# Nanobody substitutions against the Death on curing protein

The target is the Death on curing protein from Haloarculaceae.

Target sequence: MTNDPDLPTPDEIITIHDEIEDVYDLKYTGAAVAAPRLELRNILEEVEEYDGTFLRAAALLRNVLTAHLFEDANKRTSWTVTAFYLESRGAEPAVTDKDEVEKVLKRVRRYDVEELADWLAEGEIDRERLQ

Starting nanobody, numbered sequentially along the chain: QVQLVESGGGLVQAGGSLRLSCAASGSSMSRYIFGWYRQAPGKQRELVAVIYSEPLVDYADSVEGRSTISSDNAKNTVYLQLSSLKPEDTAVYYCNAIPILLRGSGGGDDYWGQGTQVTVSS

Here is the predicted structure of the unmutated complex.
Amino acid sequence: MTNDPDLPTPDEIITIHDEIEDVYDLKYTGAAVAAPRLELRNILEEVEEYDGTFLRAAALLRNVLTAHLFEDANKRTSWTVTAFYLESRGAEPAVTDKDEVEKVLKRVRRYDVEELADWLAEGEIDRERLQ
Amino acid sequence: QVQLVESGGGLVQAGGSLRLSCAASGSSMSRYIFGWYRQAPGKQRELVAVIYSEPLVDYADSVEGRSTISSDNAKNTVYLQLSSLKPEDTAVYYCNAIPILLRGSGGGDDYWGQGTQVTVSS
Repeated sequence: MTNDPDLPTPDEIITIHDEIEDVYDLKYTGAAVAAPRLELRNILEEVEEYDGTFLRAAALLRNVLTAHLFEDANKRTSWTVTAFYLESRGAEPAVTDKDEVEKVLKRVRRYDVEELADWLAEGEIDRERLQ
Repeated sequence: QVQLVESGGGLVQAGGSLRLSCAASGSSMSRYIFGWYRQAPGKQRELVAVIYSEPLVDYADSVEGRSTISSDNAKNTVYLQLSSLKPEDTAVYYCNAIPILLRGSGGGDDYWGQGTQVTVSS
């Protein structure tokens, strides 16, 4: 089985979520699913099936966000783990505008992994679907 | 390990502005979530602003619209710009760094600076 040592572990993702939850004083806390570690393990195996840093980053972003593993802070958690993965690979997101990031994360299901990878790598995305 | 040193506090008149700085040393800023907290005498420490990973940030309601948190990786520094200051903003302001994505660790304890006093006079 392929092992990307730069990907976060399920426990690291949960720890990041817990820290965000504590900082932001969220309305809902904790896991939204019975077995978040098992779900994260499955997500990470799927992410590793993609080849390339930005494809893996996009898959990580999309899959963590859409799995709705937590009662709250899923957008912040998914973005944070993705940005740290990119940094560990010597990369960074091309996108710097807060409002655009928020809009894309709210509408993430409208884009596939390849479209999100182009967005992360080059800042290119179909902005008409943000409406 | 990261060391945090705040600066930029002082005495300012109501309606004025200040920029607080948090110089980080000993580690890359990308390994941490940074936040600004404040504590007024007799009160609990409270969140002011947090920067997760650029560009995602959050602000406490009490400073929303009057504050901006940002970072400068080249200077290894996190900033908090406060404007339209009010006497109730008087507090010691602390920089905080939460370690993230450490391999095999649970993130470890938070790091805190020594604090910088902000005093707002009417």

All structures and outcomes are computed rather than measured, with each effect drawn from a comparison of predicted interfaces.

## CDR3 charges and the CDR2 backbone

Is the D110→N variant, altered in CDR3, predicted to be the better binder?

No, it is predicted to be comparable. Binder D110 lies near the target's E19, another negative charge, whereas the neutral asparagine makes no lasting contact. Binder I100 also loses touch with target F84, which may offset any relief from repulsion. The starting design remains the parent, the best design so far and the basis for the next round.

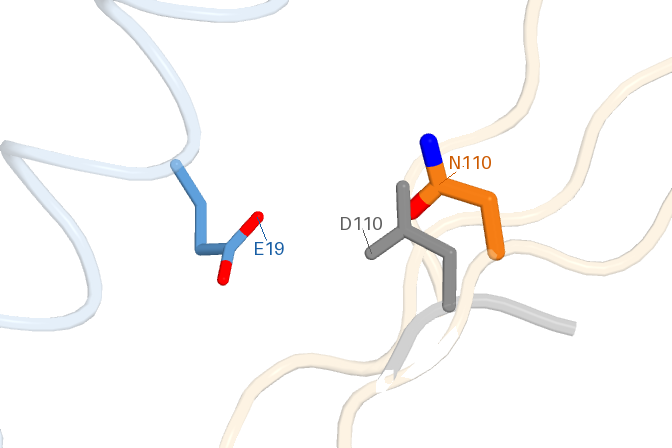
D110→N beside target E19, with the old side chain gray, the new one orange and the target blue. Each close-up shows one of several predicted models, with close polar atoms joined by dashes; the text follows the consensus of the predictions, so the two can differ.

Would a variant with S53→A in CDR2 and D109→R in CDR3 outcompete the parent?

Yes, the prediction suggests it would. Binder residue 53 hydrogen-bonds to target W79 through the backbone both before and after, so that bond needs no serine hydroxyl. Binder residue 109 has no stable partner on the target with either charge. These contacts do not explain the gain, and neither substitution can be credited alone. Both are carried forward.

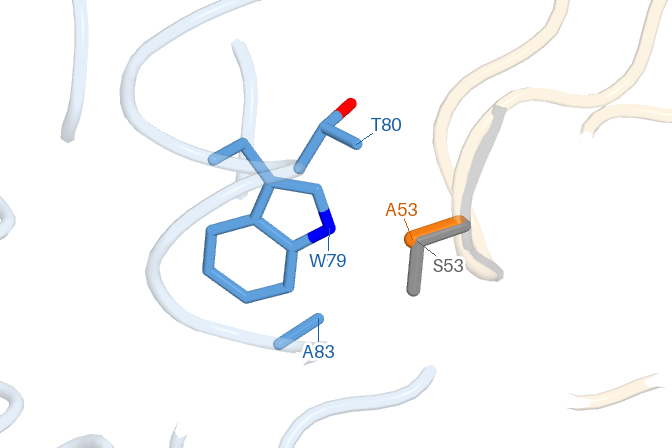
S53→A with target W79, T80 and A83.

Should you worry about what A53→G does to binding?

Yes, binding is predicted to worsen. Glycine keeps the backbone bond to target W79, but binder E54 and P55 lose their contacts with that tryptophan, and binder L56 leaves target V101. New contacts from binder P55 and D58 to target V95 and Y24, respectively, do not make up the difference. Glycine's flexibility may unsettle the loop. The parent keeps A53.

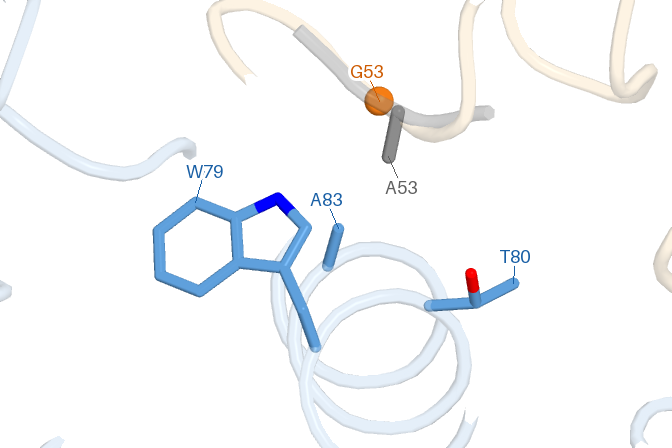
A53→G with target W79, T80 and A83.

## CDR2 side chains near target R76

Does L56→Y impair binding to the target?

Yes, predicted binding is impaired. The binder's leucine rests against target W79 and V101. Tyrosine keeps both, reaches target R76, E102 and L105, and hydrogen-bonds to E102. However, binder A53 loses its backbone bond to target W79, and binder V57 parts from target K98. The larger ring seems to gain its contacts at the expense of the loop's fit, and L56 stays.

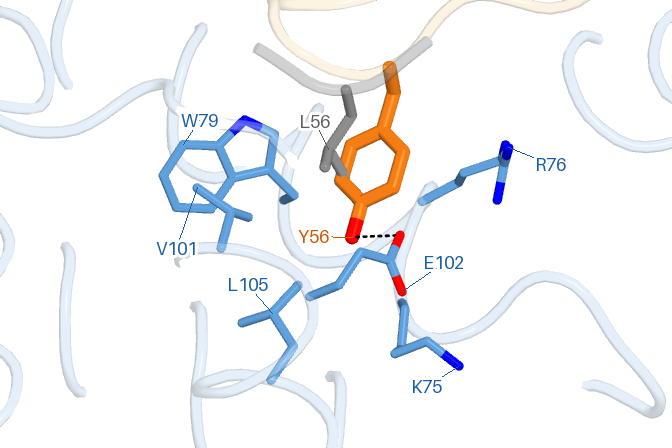
L56→Y among target R76, W79, V101, E102 and L105.

What would you expect if Y52→E and V57→Q were applied together in CDR2?

Expect much weaker binding. In the parent, binder Y52 lies against target I20 and R76, and binder V57 against target K98. The variant cannot be placed reliably on the target, so its contacts are unknown. Trading a ring and a hydrophobic side chain for charged and polar ones plausibly removes useful packing, though the two effects cannot be separated. Neither substitution is kept.

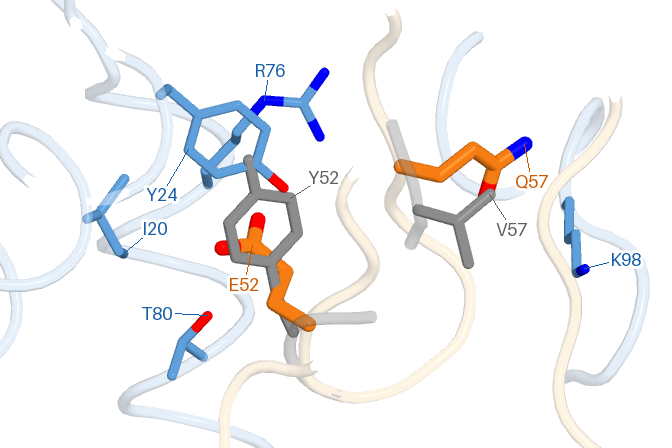
Y52→E and V57→Q with target I20, Y24, R76, T80 and K98.

## The loops facing target F84 and W79

Is the I100→P variant, altered in CDR3, predicted to bind better than the parent?

Yes, it is predicted to bind better. Proline covers the same hydrophobic target residues as isoleucine, I16 and F84, and the neighbouring binder L101 now reaches I16 too. Because proline restricts the backbone, it may hold CDR3 in a shape that suits this patch. P100 joins the parent.

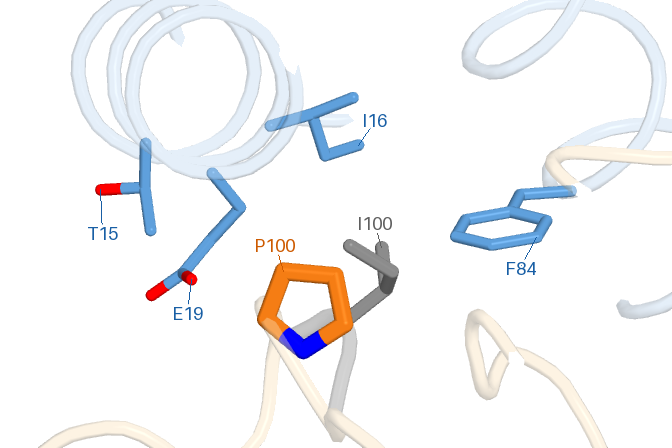
I100→P with target T15, I16, E19 and F84.

Would the P55→Y variant, altered in CDR2, outcompete the parent for the target?

No, it is predicted to lose by a wide margin. Binder P55 nestles among target W79, T96, D97, K98 and V101, of which tyrosine retains only W79. The backbone bonds from binder A53 and E54 to W79 disappear, as does the contact between binder R31 and target F84. A compact, rigid proline probably both shapes the turn and fits a space that tyrosine cannot. P55 stays.

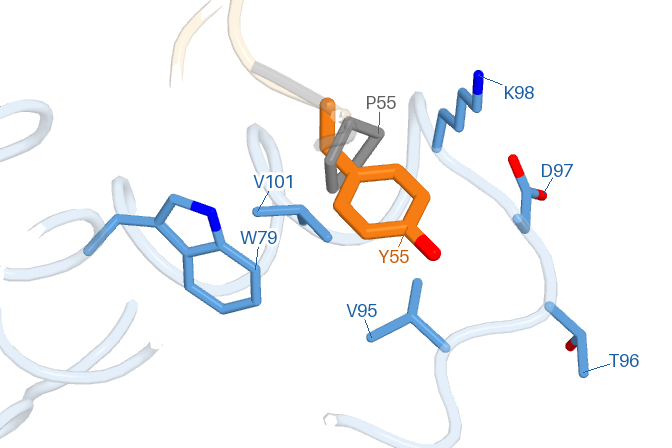
P55→Y with target W79, T96, D97, K98 and V101.

## CDR1 and CDR2 along the target's helices

Is R31→K, in CDR1, a reason to worry about binding?

No, it is expected to enhance binding. Like arginine, the binder's lysine leans on target F84 and forms a backbone hydrogen bond to target E87. It also adds a hydrogen bond to target S88, perhaps because the shorter side chain places its charged tip more suitably. K31 is carried forward.

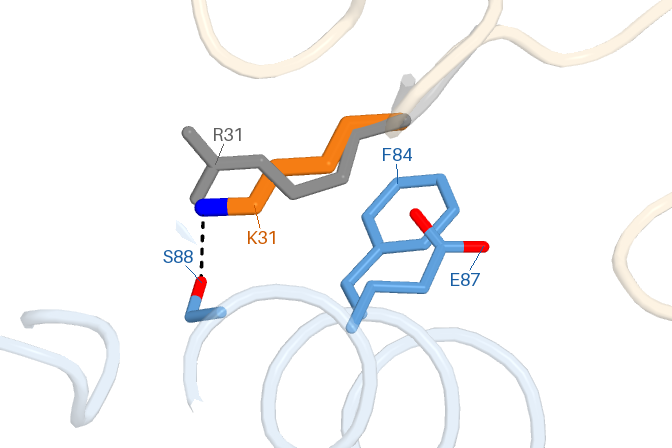
R31→K with target F84, E87 and S88.

Does Y52→L, in CDR2, impair binding?

No, it improves predicted binding. Leucine keeps tyrosine's contacts with target I20 and R76 and adds target Y24, which also gains packing from binder V50 and a hydrogen bond from binder D58. Binder V57 switches from packing against target K98 to a backbone bond with it, while binder L47 and E54 lose their links to target Y24 and W79, respectively. A smaller hydrophobic side chain may let CDR2 settle more closely around the target's Y24. L52 enters the parent.

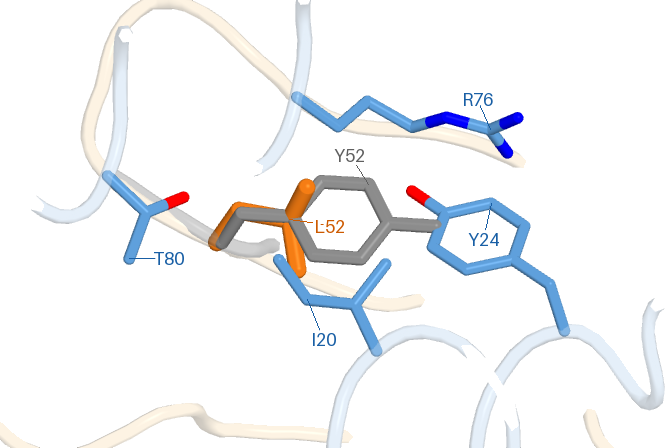
Y52→L with target I20, Y24, R76 and T80.

What would you expect from Y32→N in CDR1?

Expect roughly unchanged binding. Binder residue 32 only grazes target F84, whether it is tyrosine or asparagine, so its ring appears to contribute little to the interface. The parent keeps Y32.

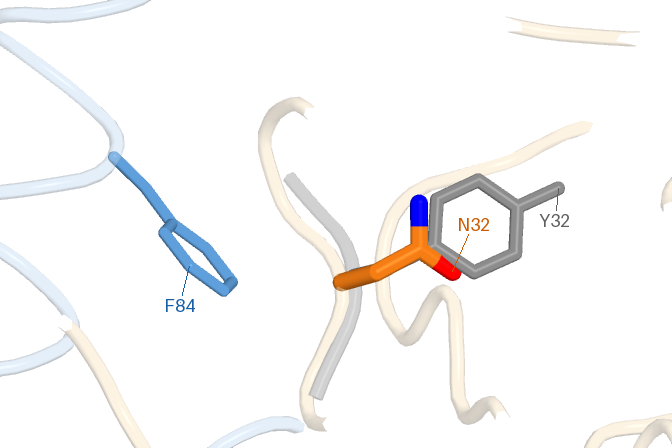
Y32→N near target F84.

## Along the CDR3 loop

Is the G106→S variant predicted to be the better binder?

No, the two are predicted to be about equal. Binder G106 just brushes target T15, and serine finds no consistent partner. A small polar side chain seems to be tolerated at this edge without adding anything. G106 stays.

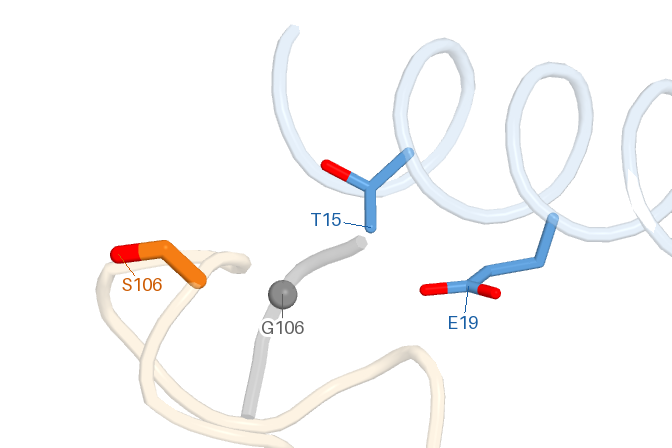
G106→S near target T15 and E19.

Would the P100→K variant outcompete the parent?

No, it is predicted to fall far behind. The binder's proline touches target I16 and F84, whereas lysine keeps F84, gives up I16 and forms a salt bridge with target E87. Binder K31 loses its hold on target F84, E87 and S88, although contacts appear elsewhere, including a salt bridge from binder D58 to target R76. The long, charged side chain probably suits the hydrophobic patch poorly and shifts the binder. P100 is retained.

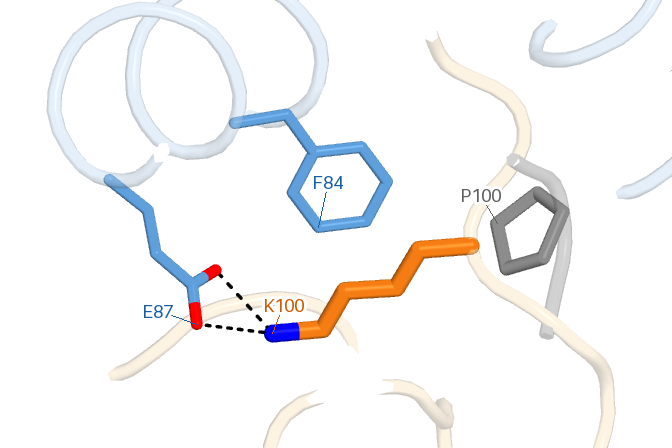
P100→K with target F84 and E87, the old binder laid onto the new pose.

Should G106→W make you worry about binding?

Yes, binding is predicted to weaken. Glycine's light touch on target T15 is lost, and tryptophan settles against nothing on the target. Serine loses the same touch without penalty, so the contacts do not explain the decline. The bulky ring may instead disturb the loop's shape. The parent is unchanged.

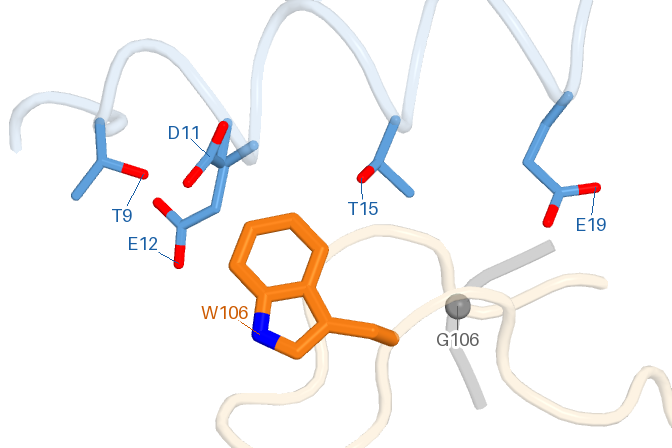
G106→W near target D11, E12, T15 and E19.

## Hydrophobic positions across the CDRs

Does L56→F, in CDR2, impair binding?

Yes, modelled binding is severely impaired. In the current parent, binder L56 contacts target R76 and W79. Phenylalanine leaves R76, keeps W79 and extends to target K98, V101, E102 and L105. Binder E54 regains its backbone bond to W79, and binder D58 no longer sits near the like charge of target E102. These changes look helpful and do not account for the loss. Since tyrosine also fares worse here, an aromatic ring probably fits less well than leucine. L56 stays.

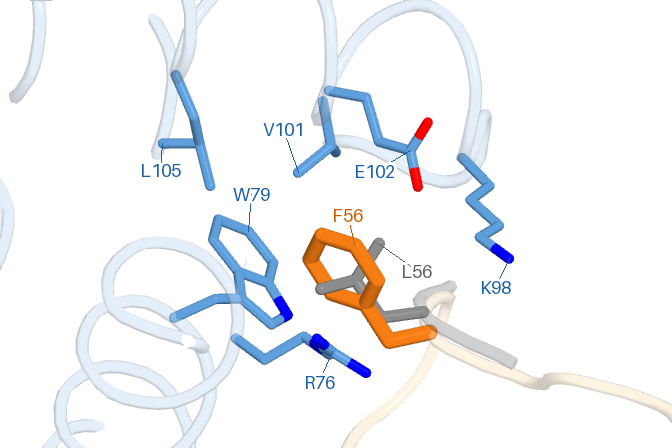
L56→F among target R76, W79, K98, V101, E102 and L105.

What would you expect if L101→V were applied in CDR3?

Expect a large drop in binding. Binder L101 lies against target E12 and I16, while valine touches E12 and T15 and misses I16. Binder P100 also comes away from target I16 and F84. The shorter, β-branched side chain seems unable to keep this stretch of loop seated on the hydrophobic patch. L101 is retained.

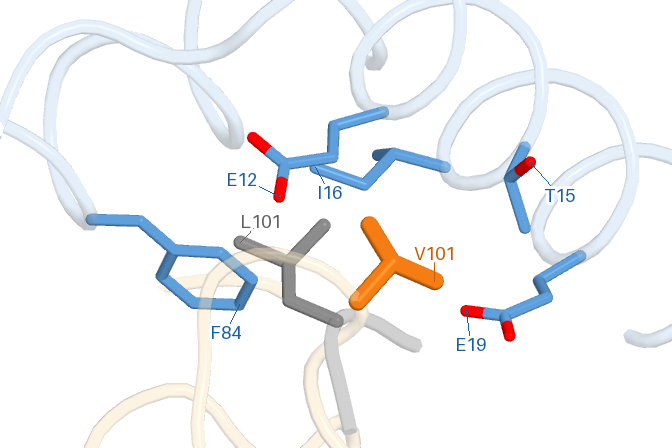
L101→V with target E12, T15, I16 and F84.

Is a variant with F34→M in CDR1 and P99→L in CDR3 predicted to be the better binder?

Yes, it is predicted to be better. Neither binder position makes a lasting target contact before or after, so the effect is probably indirect, through how the loops are supported. Binder I33 now meets target F84, and binder R103 lies against target D6 and hydrogen-bonds to its backbone. Meanwhile, binder K31 loses its contacts with target F84, E87 and S88. The gain belongs to the pair, and both substitutions are kept.

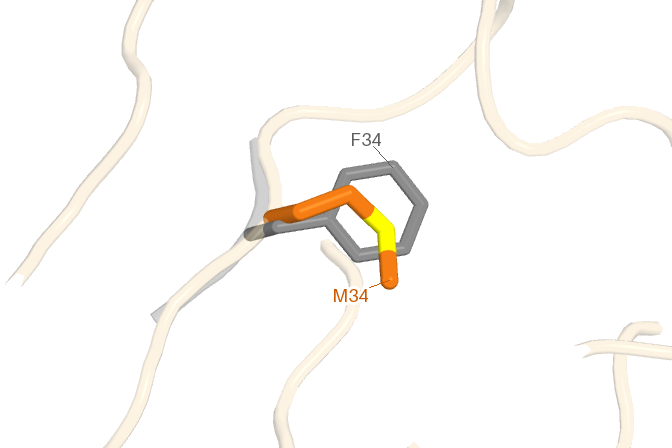
F34→M, with no target residue close enough to be drawn.

## The whole interface

The best design overall carries R31→K, F34→M, Y52→L, S53→A, P99→L, I100→P and D109→R. It is predicted to bind far better than the starting nanobody, and its interface is modelled with confidence.

Final sequence: QVQLVESGGGLVQAGGSLRLSCAASGSSMSKYIMGWYRQAPGKQRELVAVILAEPLVDYADSVEGRSTISSDNAKNTVYLQLSSLKPEDTAVYYCNAILPLLRGSGGGRDYWGQGTQVTVSS

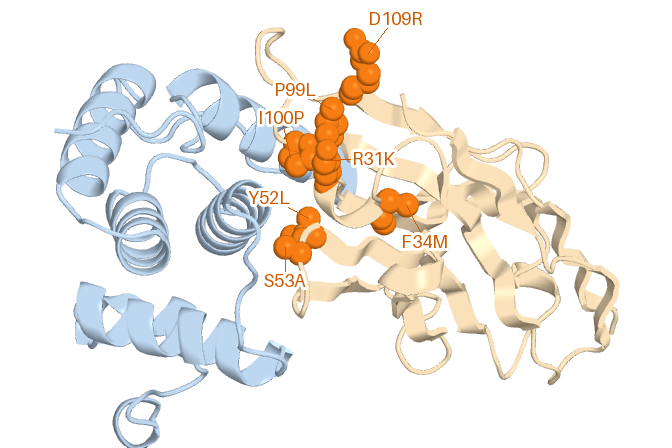
The final complex, with the target pale blue, the binder pale orange and side chains that differ from the start as orange spheres.

In CDR2, the predictions favor a compact, firmly shaped loop against target W79 and V101. Binder A53 supplies a backbone hydrogen bond, while P55 and L56 supply close nonpolar packing. Nearby, leucine is preferred to tyrosine at binder position 52, against target Y24 and R76. Binder L47 and V50 cover target V23, and binder D58 makes polar contacts with target Y24 and K98, though no round varies these positions.

In CDR3, the predictions favor hydrophobic side chains on the patch around target I16 and F84, with a rigid proline at binder position 100 and leucine's reach at 101. Binder I33, from CDR1, adds to that patch, and binder R103 makes polar contacts with target D6, E12 and S88.

The predictions argue against glycine at binder position 53, tyrosine at 55, aromatic rings at 56, lysine at 100, valine at 101, tryptophan at 106, and the pairing of E52 with Q57. Extra contacts, even salt bridges, are no guarantee of better predicted binding: what appears to matter most is that both loops stay seated on their hydrophobic patches.